A proline on an exposed loop marks this site, with a stretch of β-sheet and a second loop of charged and aromatic residues nearby. The target is an immunity 8 family protein from Paraburkholderia, and the design is a 78-residue helical minibinder. All structures and effects on binding are computed, not measured.

Target sequence: MRAELKSVDSPDVDFETYWPEDEAFFSFPIALRIGPEGSNTSDIFQMTVCTPGWLSKQNAGKTAVLGENLLIVFSYNWPTIHSYLENRINRMMAEDWPALALKLSRFARWEFENYKIYVKSTPNGQPYVNGHLNIAP

Starting binder: GRELINEAFRFIAERYEQAGAMPPDEAEFLFRLELRKLEREGLSDEELEEFFERVRDFFRENGFDEQAEVAERFWRER

Computed backbone of the complex, before any changes:
């Protein structure tokens, strides 16, 4: 099974009109819709796109940060950034979707990675239980 | 307009159906993501408020009050 980047979007920027005021100093979140090649299905994976300058200022006074779910870029060019992501993602392969999603989760936050068991009261007193990893085909 | 709102709402609701619960920060992210898509499509403030209210009410009806609160806070501060 091969991964395919279906789309990239952001809650904070519109890639058709966005330019950073300082190309060495910006950050924005992205949503990557990734699914099996040849399928219409996808899961959401999140990353933060940022520059070293932004990262340095954001973490001023800290000894270190773990670089989880970061895409560190050295200038702004959305077509180039998108092509990098597409190339990196579209060559990834695994036996099935859960295995592929786990590989993808090593660099982007998989939407189902940290769901935990949630117990709540229901109208009939039955507990509602979730927190299992959602492994969709 | 209304078809786009229905699609955006369904997208959020399906994530809850698949997972059974969604952390509040994930709920906020998905609400922001879909709200911005609707804004880019040119929906009016009244149509955007309808979307917000459906998402908020969906979370509250399912006992996810914290998720409703983060969506409401973002809407209030937008």
């Amino acid at each position: 099974m091969r991964a395919e980047l279906k789309s990239v979007d952001s809650p904070d920027v519109d890639f058709e009109t966005y330019w950073p005021e300082d190309e060495a100093f910006f950050s924005f979140p992205i949503a990557l819709r990734i699914g099996p090649e040849g399928s219409n299905t996808s899961d959401i994976f999140q990353m933060t796109v940022c520059t070293p300058g932004w990262l340095s200022k954001q973490n001023a006074g800290k000894t270190a940060v773990l670089g989880e779910n970061l895409l560190i870029v050295f200038s702004y060019n959305w077509p180039t950034i998108h092509s990098y992501l597409e190339n990196r993602i579209n060559r990834m392969m695994a036996e099935d979707w859960p295995a592929l999603a786990l590989k993808l989760s090593r660099f982007a936050r998989w939407e189902f990675e940290n769901y935990k068991i949630y117990v709540k009261s229901t109208p009939n007193g039955q507990p509602y239980v979730n927190g299992h990893l959602n492994i969709a085909p | 307009g209304r078809e786009l709102i229905n699609e955006a709402f369904r997208f959020i609701a399906e994530r809850y159906e698949q997972a059974g619960a969604m952390p509040p920060d994930e709920a906020e992210f998905l609400f922001r993501l879909e709200l911005r898509k609707l804004e880019r499509e040119g929906l009016s403030d009244e149509e955007l408020e309808e979307f917000f209210e459906r998402v908020r009410d969906f979370f509250r009806e399912n006992g996810f009050d914290e998720q409703a609160e983060v969506a409401e806070r973002f809407w209030r501060e937008r």

The starting binder lays helix 2 across target Pro11 and the sheet, while helix 1 and the following loop reach target Glu111, Phe112 and Tyr115. Each variant is made from, and compared with, the current lead, meaning the best design so far.

## Variant 1: A21Y/R32F

Problem: Binder Ala21, in the loop after helix 1, rests on target Tyr118. Binder Arg32, in helix 2, lies against target Pro11 and forms a salt bridge with Asp12. Briefly: A21Y/R32F and binding?

Solution: The pair impairs predicted binding, and no reliable pose emerges. Losing the salt bridge or crowding the loop could each be responsible. The starting design remains the current lead.

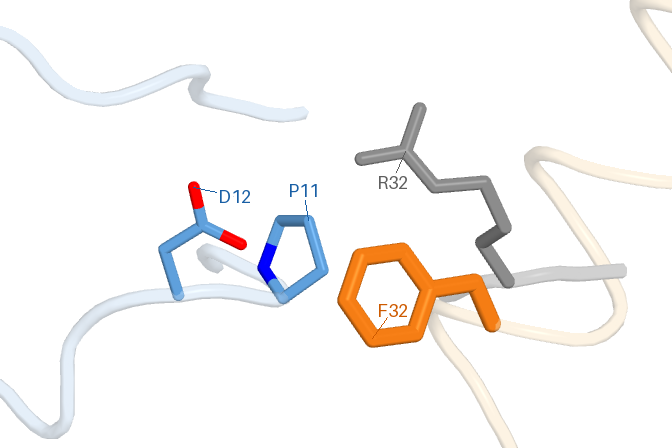
R32F beside target Pro11 and Asp12, with the old side chain gray, the new one orange and target residues blue. Dashes in these pictures mark polar contacts in a single prediction; the text goes by what most predictions agree on, which may be fewer bonds.

## Variant 2: F64Y

Problem: Binder Phe64, in the loop after helix 3, grazes target Tyr118 and Lys120. What happens to binding if we go with F64Y?

Solution: Nothing really; predicted binding is roughly unchanged. Tyr64 makes no lasting contact, so its hydroxyl apparently adds little, and binder Phe11 leaves target Arg33. The edit is not kept.

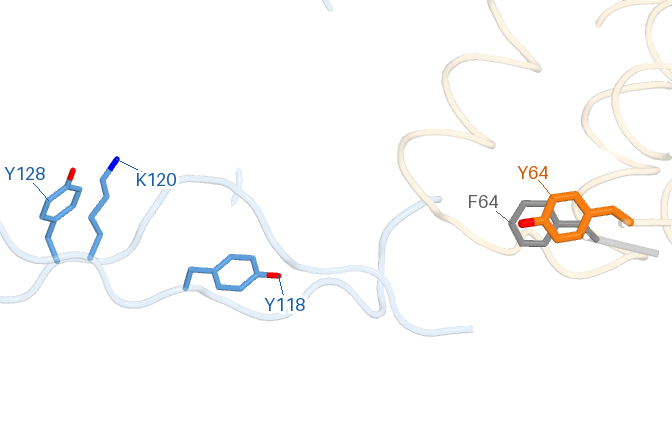
F64Y with target Tyr118, Lys120 and Tyr128.

## Variant 3: M22S/R36F

Problem: Binder loop residue Met22 leans on target Tyr115, and Arg36 in helix 2 on target Pro11. Does M22S/R36F hurt binding?

Solution: No, it is predicted to help, and both edits enter the current lead. The pose shifts and Phe36 spreads over target Pro11, Asp12, Val13 and Asp14. Ser22 has no steady partner, and binder Ala21 leaves target Tyr118. A flat ring may cover the proline loop better than a flexible arginine, though neither edit is tested alone.

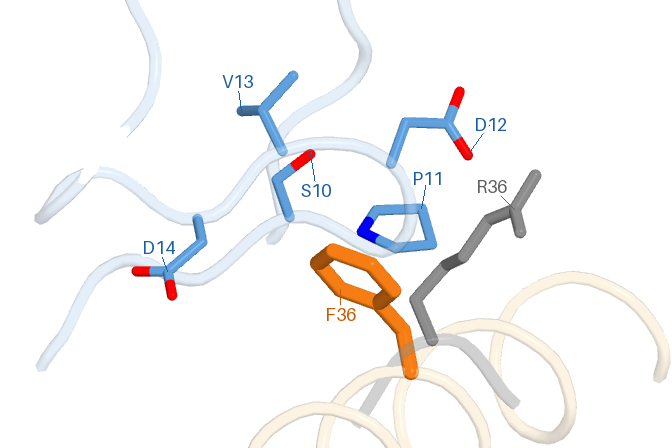
R36F against the target loop from Ser10 to Asp14.

## Variant 4: A19G

Problem: Binder Ala19, in the loop after helix 1, touches target Phe112. May I ask whether A19G is bad news for binding?

Solution: No, the prediction is very good news, and this far better variant becomes the current lead. In a shifted pose, Gly19 forms a backbone-to-backbone hydrogen bond with target Tyr118. Binder Arg15 and Gly20 gain backbone hydrogen bonds to target Tyr115, and binder Ala21 returns to Tyr118. Glycine allows backbone angles that alanine disfavors, which probably lets the two loops align.

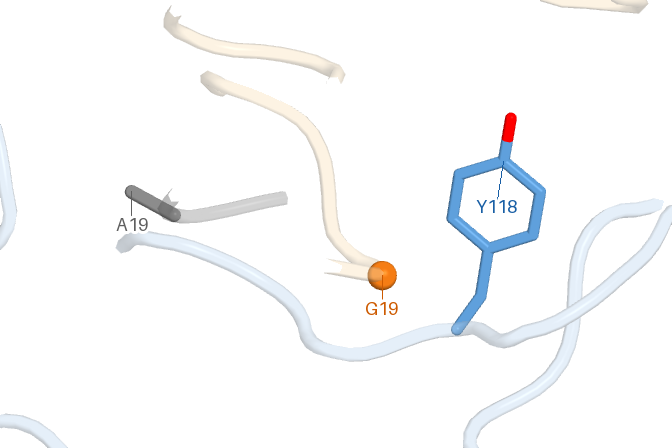
A19G near target Tyr118, with the old binder laid onto the new pose.

## Variant 5: E26T/R40H/F64I

Problem: In helix 2, binder Glu26 sits against the like-charged target Glu111, and Arg40 against target Asp14. Binder Phe64 now touches target Tyr118. Which direction does binding move with E26T/R40H/F64I?

Solution: Steeply downward in the prediction, so the current lead stands. No dependable pose is found, leaving no contacts to show which edit is at fault.

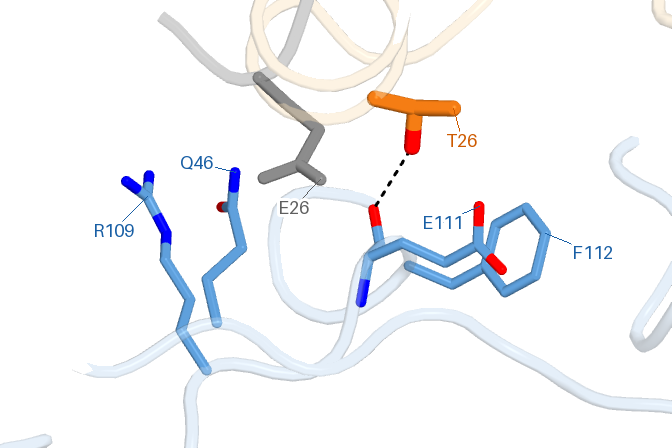
E26T with target Gln46, Arg109, Glu111 and Phe112.

## Variant 6: A21N

Problem: Binder Ala21 pairs its backbone with that of target Lys116 and rests on Tyr118. Is the A21N variant a poorer binder than the current lead?

Solution: Yes, it is predicted to be far poorer and is dropped. The binder has no well-defined placement. A larger, polar side chain probably fits badly where the two backbones approach so closely.

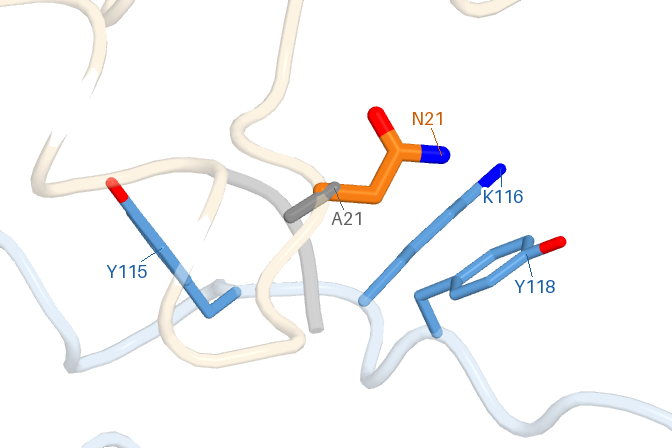
A21N with target Tyr115, Lys116 and Tyr118.

## Variant 7: L33R

Problem: Binder Leu33, in helix 2, nestles among target Asp9, Ser10, Pro11 and Ala31. Briefly: L33R and binding?

Solution: It severely impairs predicted binding and is discarded. The pose becomes uncertain. Despite the nearby aspartate, this spot seems to need compact, nonpolar packing, and burying a long, charged side chain would be costly.

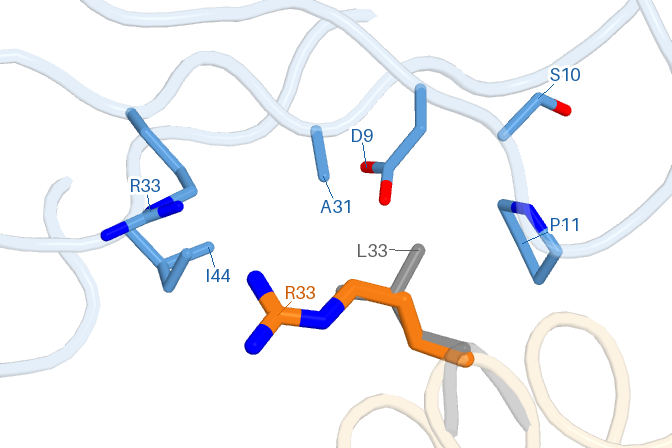
L33R laid onto the earlier design's pose, among target Asp9, Ser10, Pro11, Ala31, Arg33 and Ile44.

## Variant 8: F11L/R40Q

Problem: Binder Phe11, in helix 1, contacts target Ile44, and binder Arg40 contacts target Asp14. What happens to binding if we go with F11L/R40Q?

Solution: Predicted binding gets weaker, and neither edit is kept. Leu11 has no stable contact, Gln40 only brushes Asp14, and binder Leu30 also leaves Ile44. The shorter side chains probably give up more than is recovered by a new salt bridge from binder Glu26 to target Arg109.

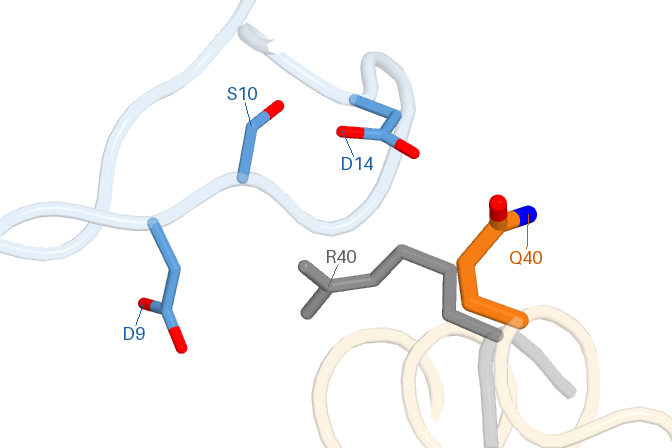
R40Q with target Asp9, Ser10 and Asp14.

## Variant 9: A21N/E26I

Problem: Binder Ala21 meets target Lys116 and Tyr118, while binder Glu26 presses against target Glu111. Does A21N/E26I hurt binding?

Solution: Yes, it hurts modelled binding, and the current lead stays. Asn21 merely skims target Tyr115, and the backbone bond from binder Gly19 to Tyr118 disappears. Ile26 lies against target Arg109 and Glu111. The drop is smaller than with A21N alone, hinting that Ile26 partly compensates, perhaps by removing charge repulsion.

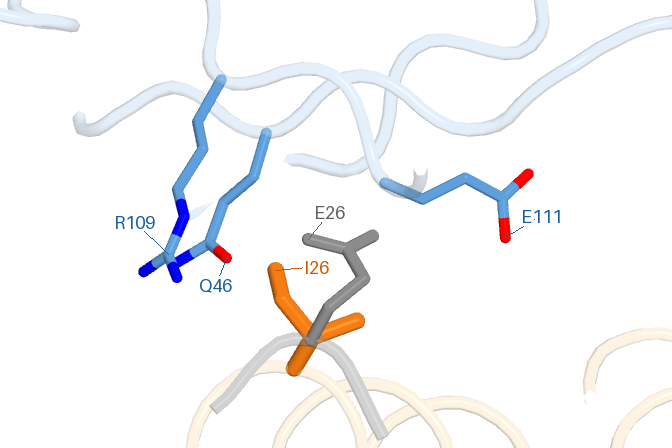
E26I with target Gln46, Arg109 and Glu111.

## Variant 10: A21D/F36R/Q67H

Problem: Binder Ala21 meets target Lys116 and Tyr118, binder Phe36 covers target Pro11 through Asp14, and Gln67 in helix 4 has no regular contact. Is A21D/F36R/Q67H bad news for binding?

Solution: Yes, very bad news in the prediction, and it is set aside. Asp21 only grazes target Asn114 through Lys116, binder Gly19 loses its backbone bond, and Arg36 reaches just Pro11. His67 stays unengaged. Loosening the hold on both target loops probably explains the fall.

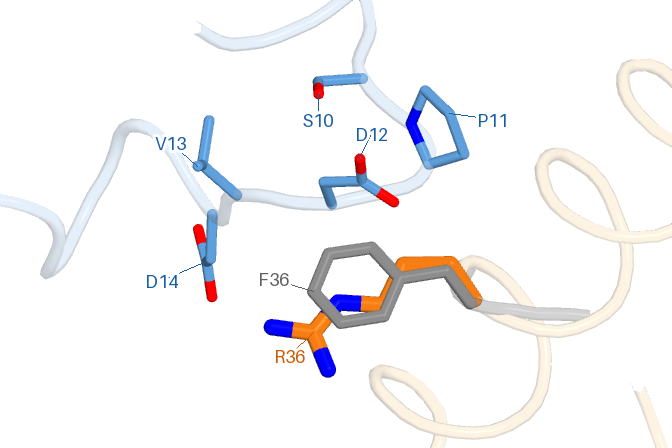
F36R beside target residues Ser10 to Asp14.

## Variant 11: F29L/L33Y

Problem: Binder Phe29, in helix 2, sits on target Pro11, Ala31 and Gln46. One turn along, Leu33 meets target Asp9 through Pro11 and Ala31. Which direction does binding move with F29L/L33Y?

Solution: Predicted binding moves sharply downward, and the edits are dropped. There is no trustworthy pose. Shrinking one side chain while enlarging its neighbor plausibly spoils the fit around Pro11 and Ala31.

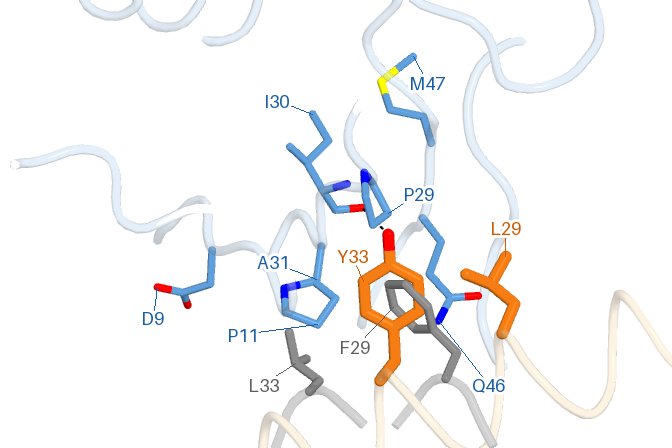
F29L/L33Y with target residues including Asp9, Pro11, Ala31 and Gln46.

## Variant 12: A13V/D25E/L30H

Problem: Binder Ala13, in helix 1, has no lasting target contact. In helix 2, Asp25 forms a salt bridge with target Arg109, and Leu30 touches target Ile44. Is the A13V/D25E/L30H variant a poorer binder than the current lead?

Solution: No, it is a better predicted binder, and all three edits carry forward. Val13 reaches target Ile135, Glu25 keeps the salt bridge, and His30 hydrogen-bonds to target Glu111. Binder Glu26 trades its closeness to Glu111 for a salt bridge with Arg109, while binder Phe9 and Phe58 pick up target Ile135 and Leu133, respectively. Better charge pairing and added nonpolar contact may both contribute, but no edit is isolated.

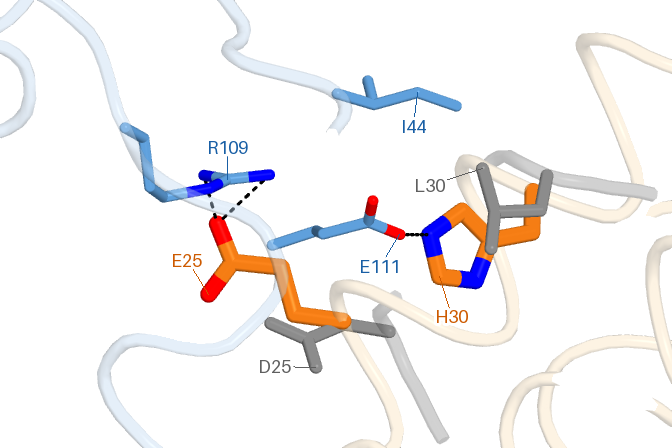
D25E/L30H with target Ile44, Arg109 and Glu111.

## Variant 13: V13R/N62S

Problem: Binder Val13 touches target Ile135. Binder Asn62, in helix 3, lies against target Leu133 and Asn134, hydrogen-bonding to the latter's backbone. Briefly: V13R/N62S and binding?

Solution: The pair impairs computed binding and is not kept. Neither new residue holds a contact, and binder Phe9 and Phe58 let go of the target's C-terminal tail. Arginine may be too polar for that surface, and serine too short to reach it.

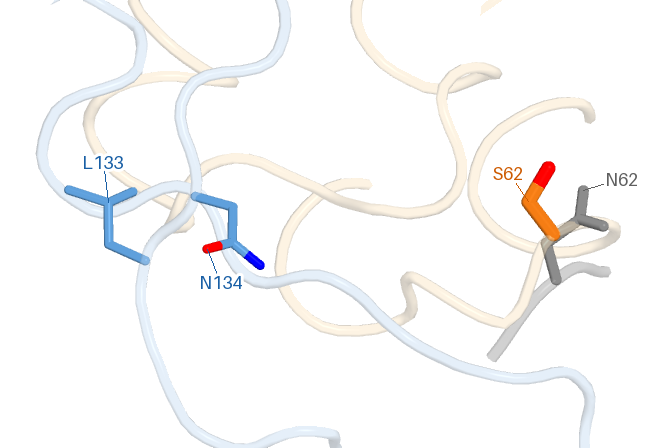
N62S with target Leu133 and Asn134.

## Variant 14: F36Y/R54A

Problem: Binder Phe36 covers target Pro11 through Asp14, and Arg54 in helix 3 lightly brushes target Ala136 and Pro137. What happens to binding if we go with F36Y/R54A?

Solution: Predicted binding gets much weaker, so the current lead holds. Tyr36 still covers Pro11 through Val13 and hydrogen-bonds to the backbone of Asp14, which also gains a salt bridge from binder Arg40. Ala54 has no steady contact, and binder Phe58 leaves target Ile135. These contacts do not explain so large a loss.

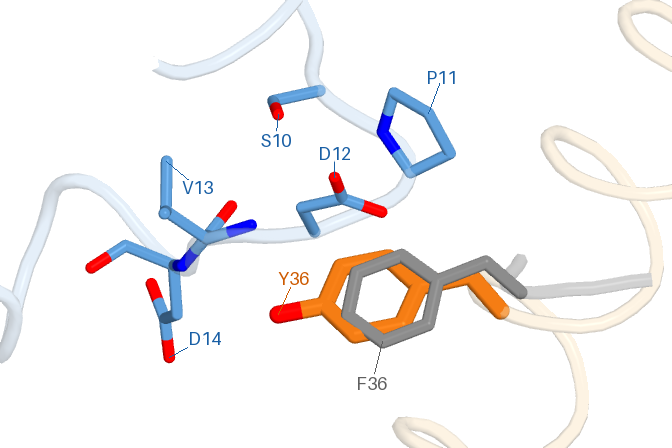
F36Y over target residues Ser10 to Asp14.

## Variant 15: F11W/E41N

Problem: Binder Phe11 rests on target Ile44, while Glu41 in helix 2 has no regular target partner. Does F11W/E41N hurt binding?

Solution: Yes, it is expected to hurt binding and is dropped. Trp11 still meets Ile44 and Asn41 stays unengaged, but the pose shifts. Binder Phe9 and Val13 lose target Ile135, and binder Phe58 loses target Leu133. The larger ring may tilt the binder away from the tail, though it is not tested alone.

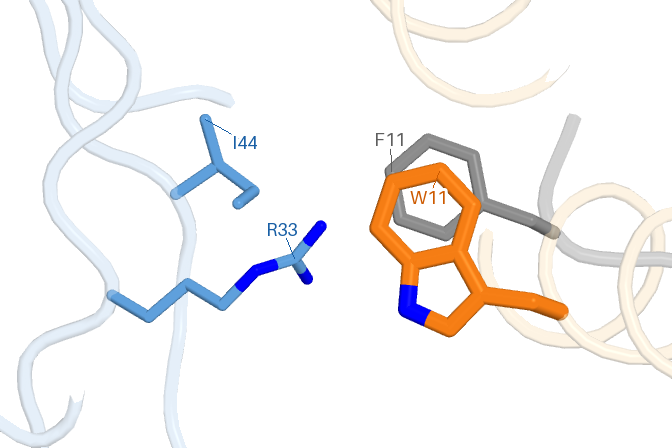
F11W with target Arg33 and Ile44.

## Variant 16: Q18K/A21M/N62D

Problem: Binder loop residue Gln18 skims target Tyr115 and Ile117. Binder Ala21 meets target Lys116 and Tyr118, and binder Asn62 holds target Leu133 and Asn134. May I ask whether Q18K/A21M/N62D is bad news for binding?

Solution: Yes, predicted binding is far worse, and the current lead remains. Lys18 gains a salt bridge to target Asp43, a hydrogen bond to the Ser42 backbone and contact with Phe112. However, Met21 keeps Tyr118 without the Lys116 backbone bond, and binder Asp62, Phe9 and Val13 all release the tail. Those losses apparently outweigh the gains.

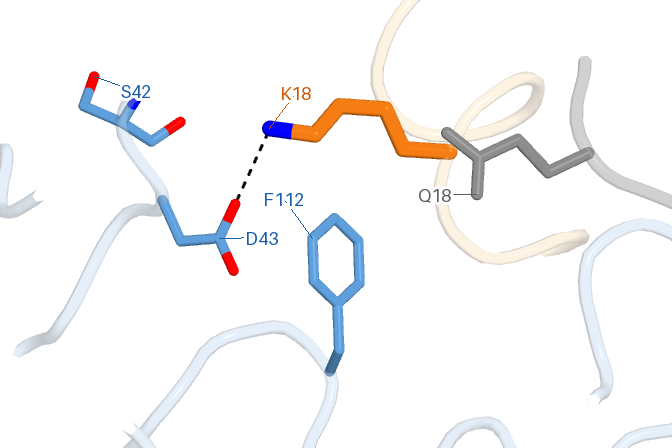
Q18K with target Ser42, Asp43 and Phe112, the old binder laid onto the new pose.

## Variant 17: R15V/R54I/E61T

Problem: Binder Arg15, in helix 1, forms a salt bridge with target Glu111, touches Phe112 and bonds through its backbone to Tyr115. In helix 3, Arg54 brushes target Ala136 and Pro137, and the Glu61 backbone bonds to target Asn134. Which direction does binding move with R15V/R54I/E61T?

Solution: Far downward in the prediction, and the edits are discarded. Val15 keeps Phe112 and Tyr115 but has no salt bridge, Ile54 finds no steady partner, and Thr61 touches Asn134 without the hydrogen bond. Binder His30 also loses its bond to Glu111, so leaving that target charge without these partners may be part of the cost.

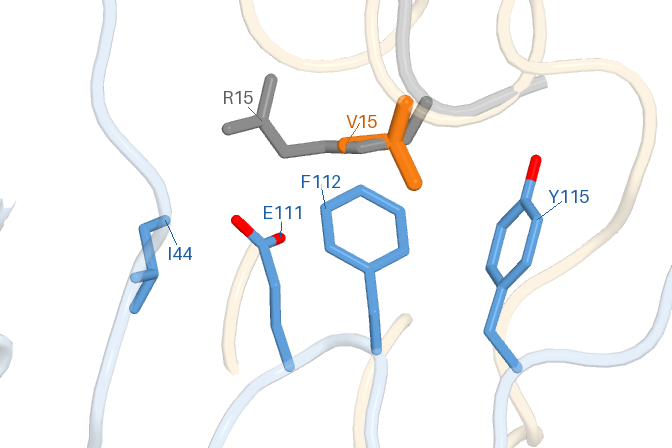
R15V with target Ile44, Glu111, Phe112 and Tyr115.

## What the target wants

Variant 12 is the best design overall, carrying A13V/A19G/M22S/D25E/L30H/R36F. It is predicted to bind far better than the start, with a confidently modelled interface.

Final binder: GRELINEAFRFIVERYEQGGASPPEEAEFHFRLELFKLEREGLSDEELEEFFERVRDFFRENGFDEQAEVAERFWRER

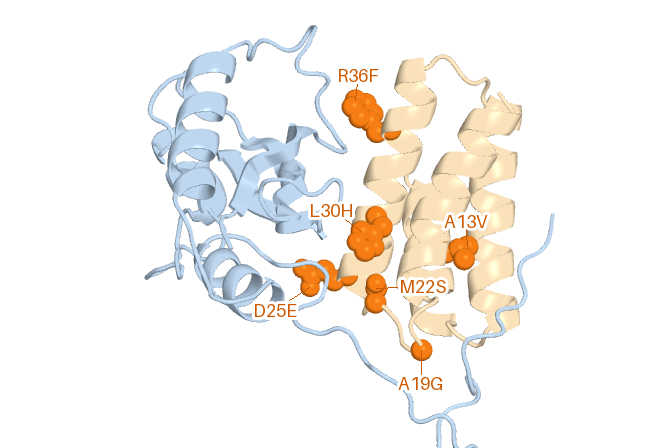
The final complex, with the target pale blue, the binder pale orange and side chains that differ from the start as orange spheres.

The predictions favor nonpolar cover around target Pro11, supplied by binder Phe29, Leu33 and Phe36, with binder Arg32 pairing with target Asp12 and binder Phe11 resting on target Ile44. They also favor a loop of small residues, binder Gly19, Gly20 and Ala21, whose backbone bonds to target Tyr115, Lys116 and Tyr118. Single edits make the case clearest at binder positions 19, 21 and 33.

Combined edits suggest further preferences: acidic residues at binder positions 25 and 26 for target Arg109, and the hydrogen-bond donors Arg15 and His30 for target Glu111. The target's tail, from Leu133 to Ile135, is best served by the binder's nonpolar Phe9, Val13 and Phe58, together with the amide of Asn62.

The predictions argue against larger side chains at binder position 21, arginine at 33, and edits that release the tail. A new salt bridge is unlikely to pay when it comes at the expense of established packing or backbone hydrogen bonds.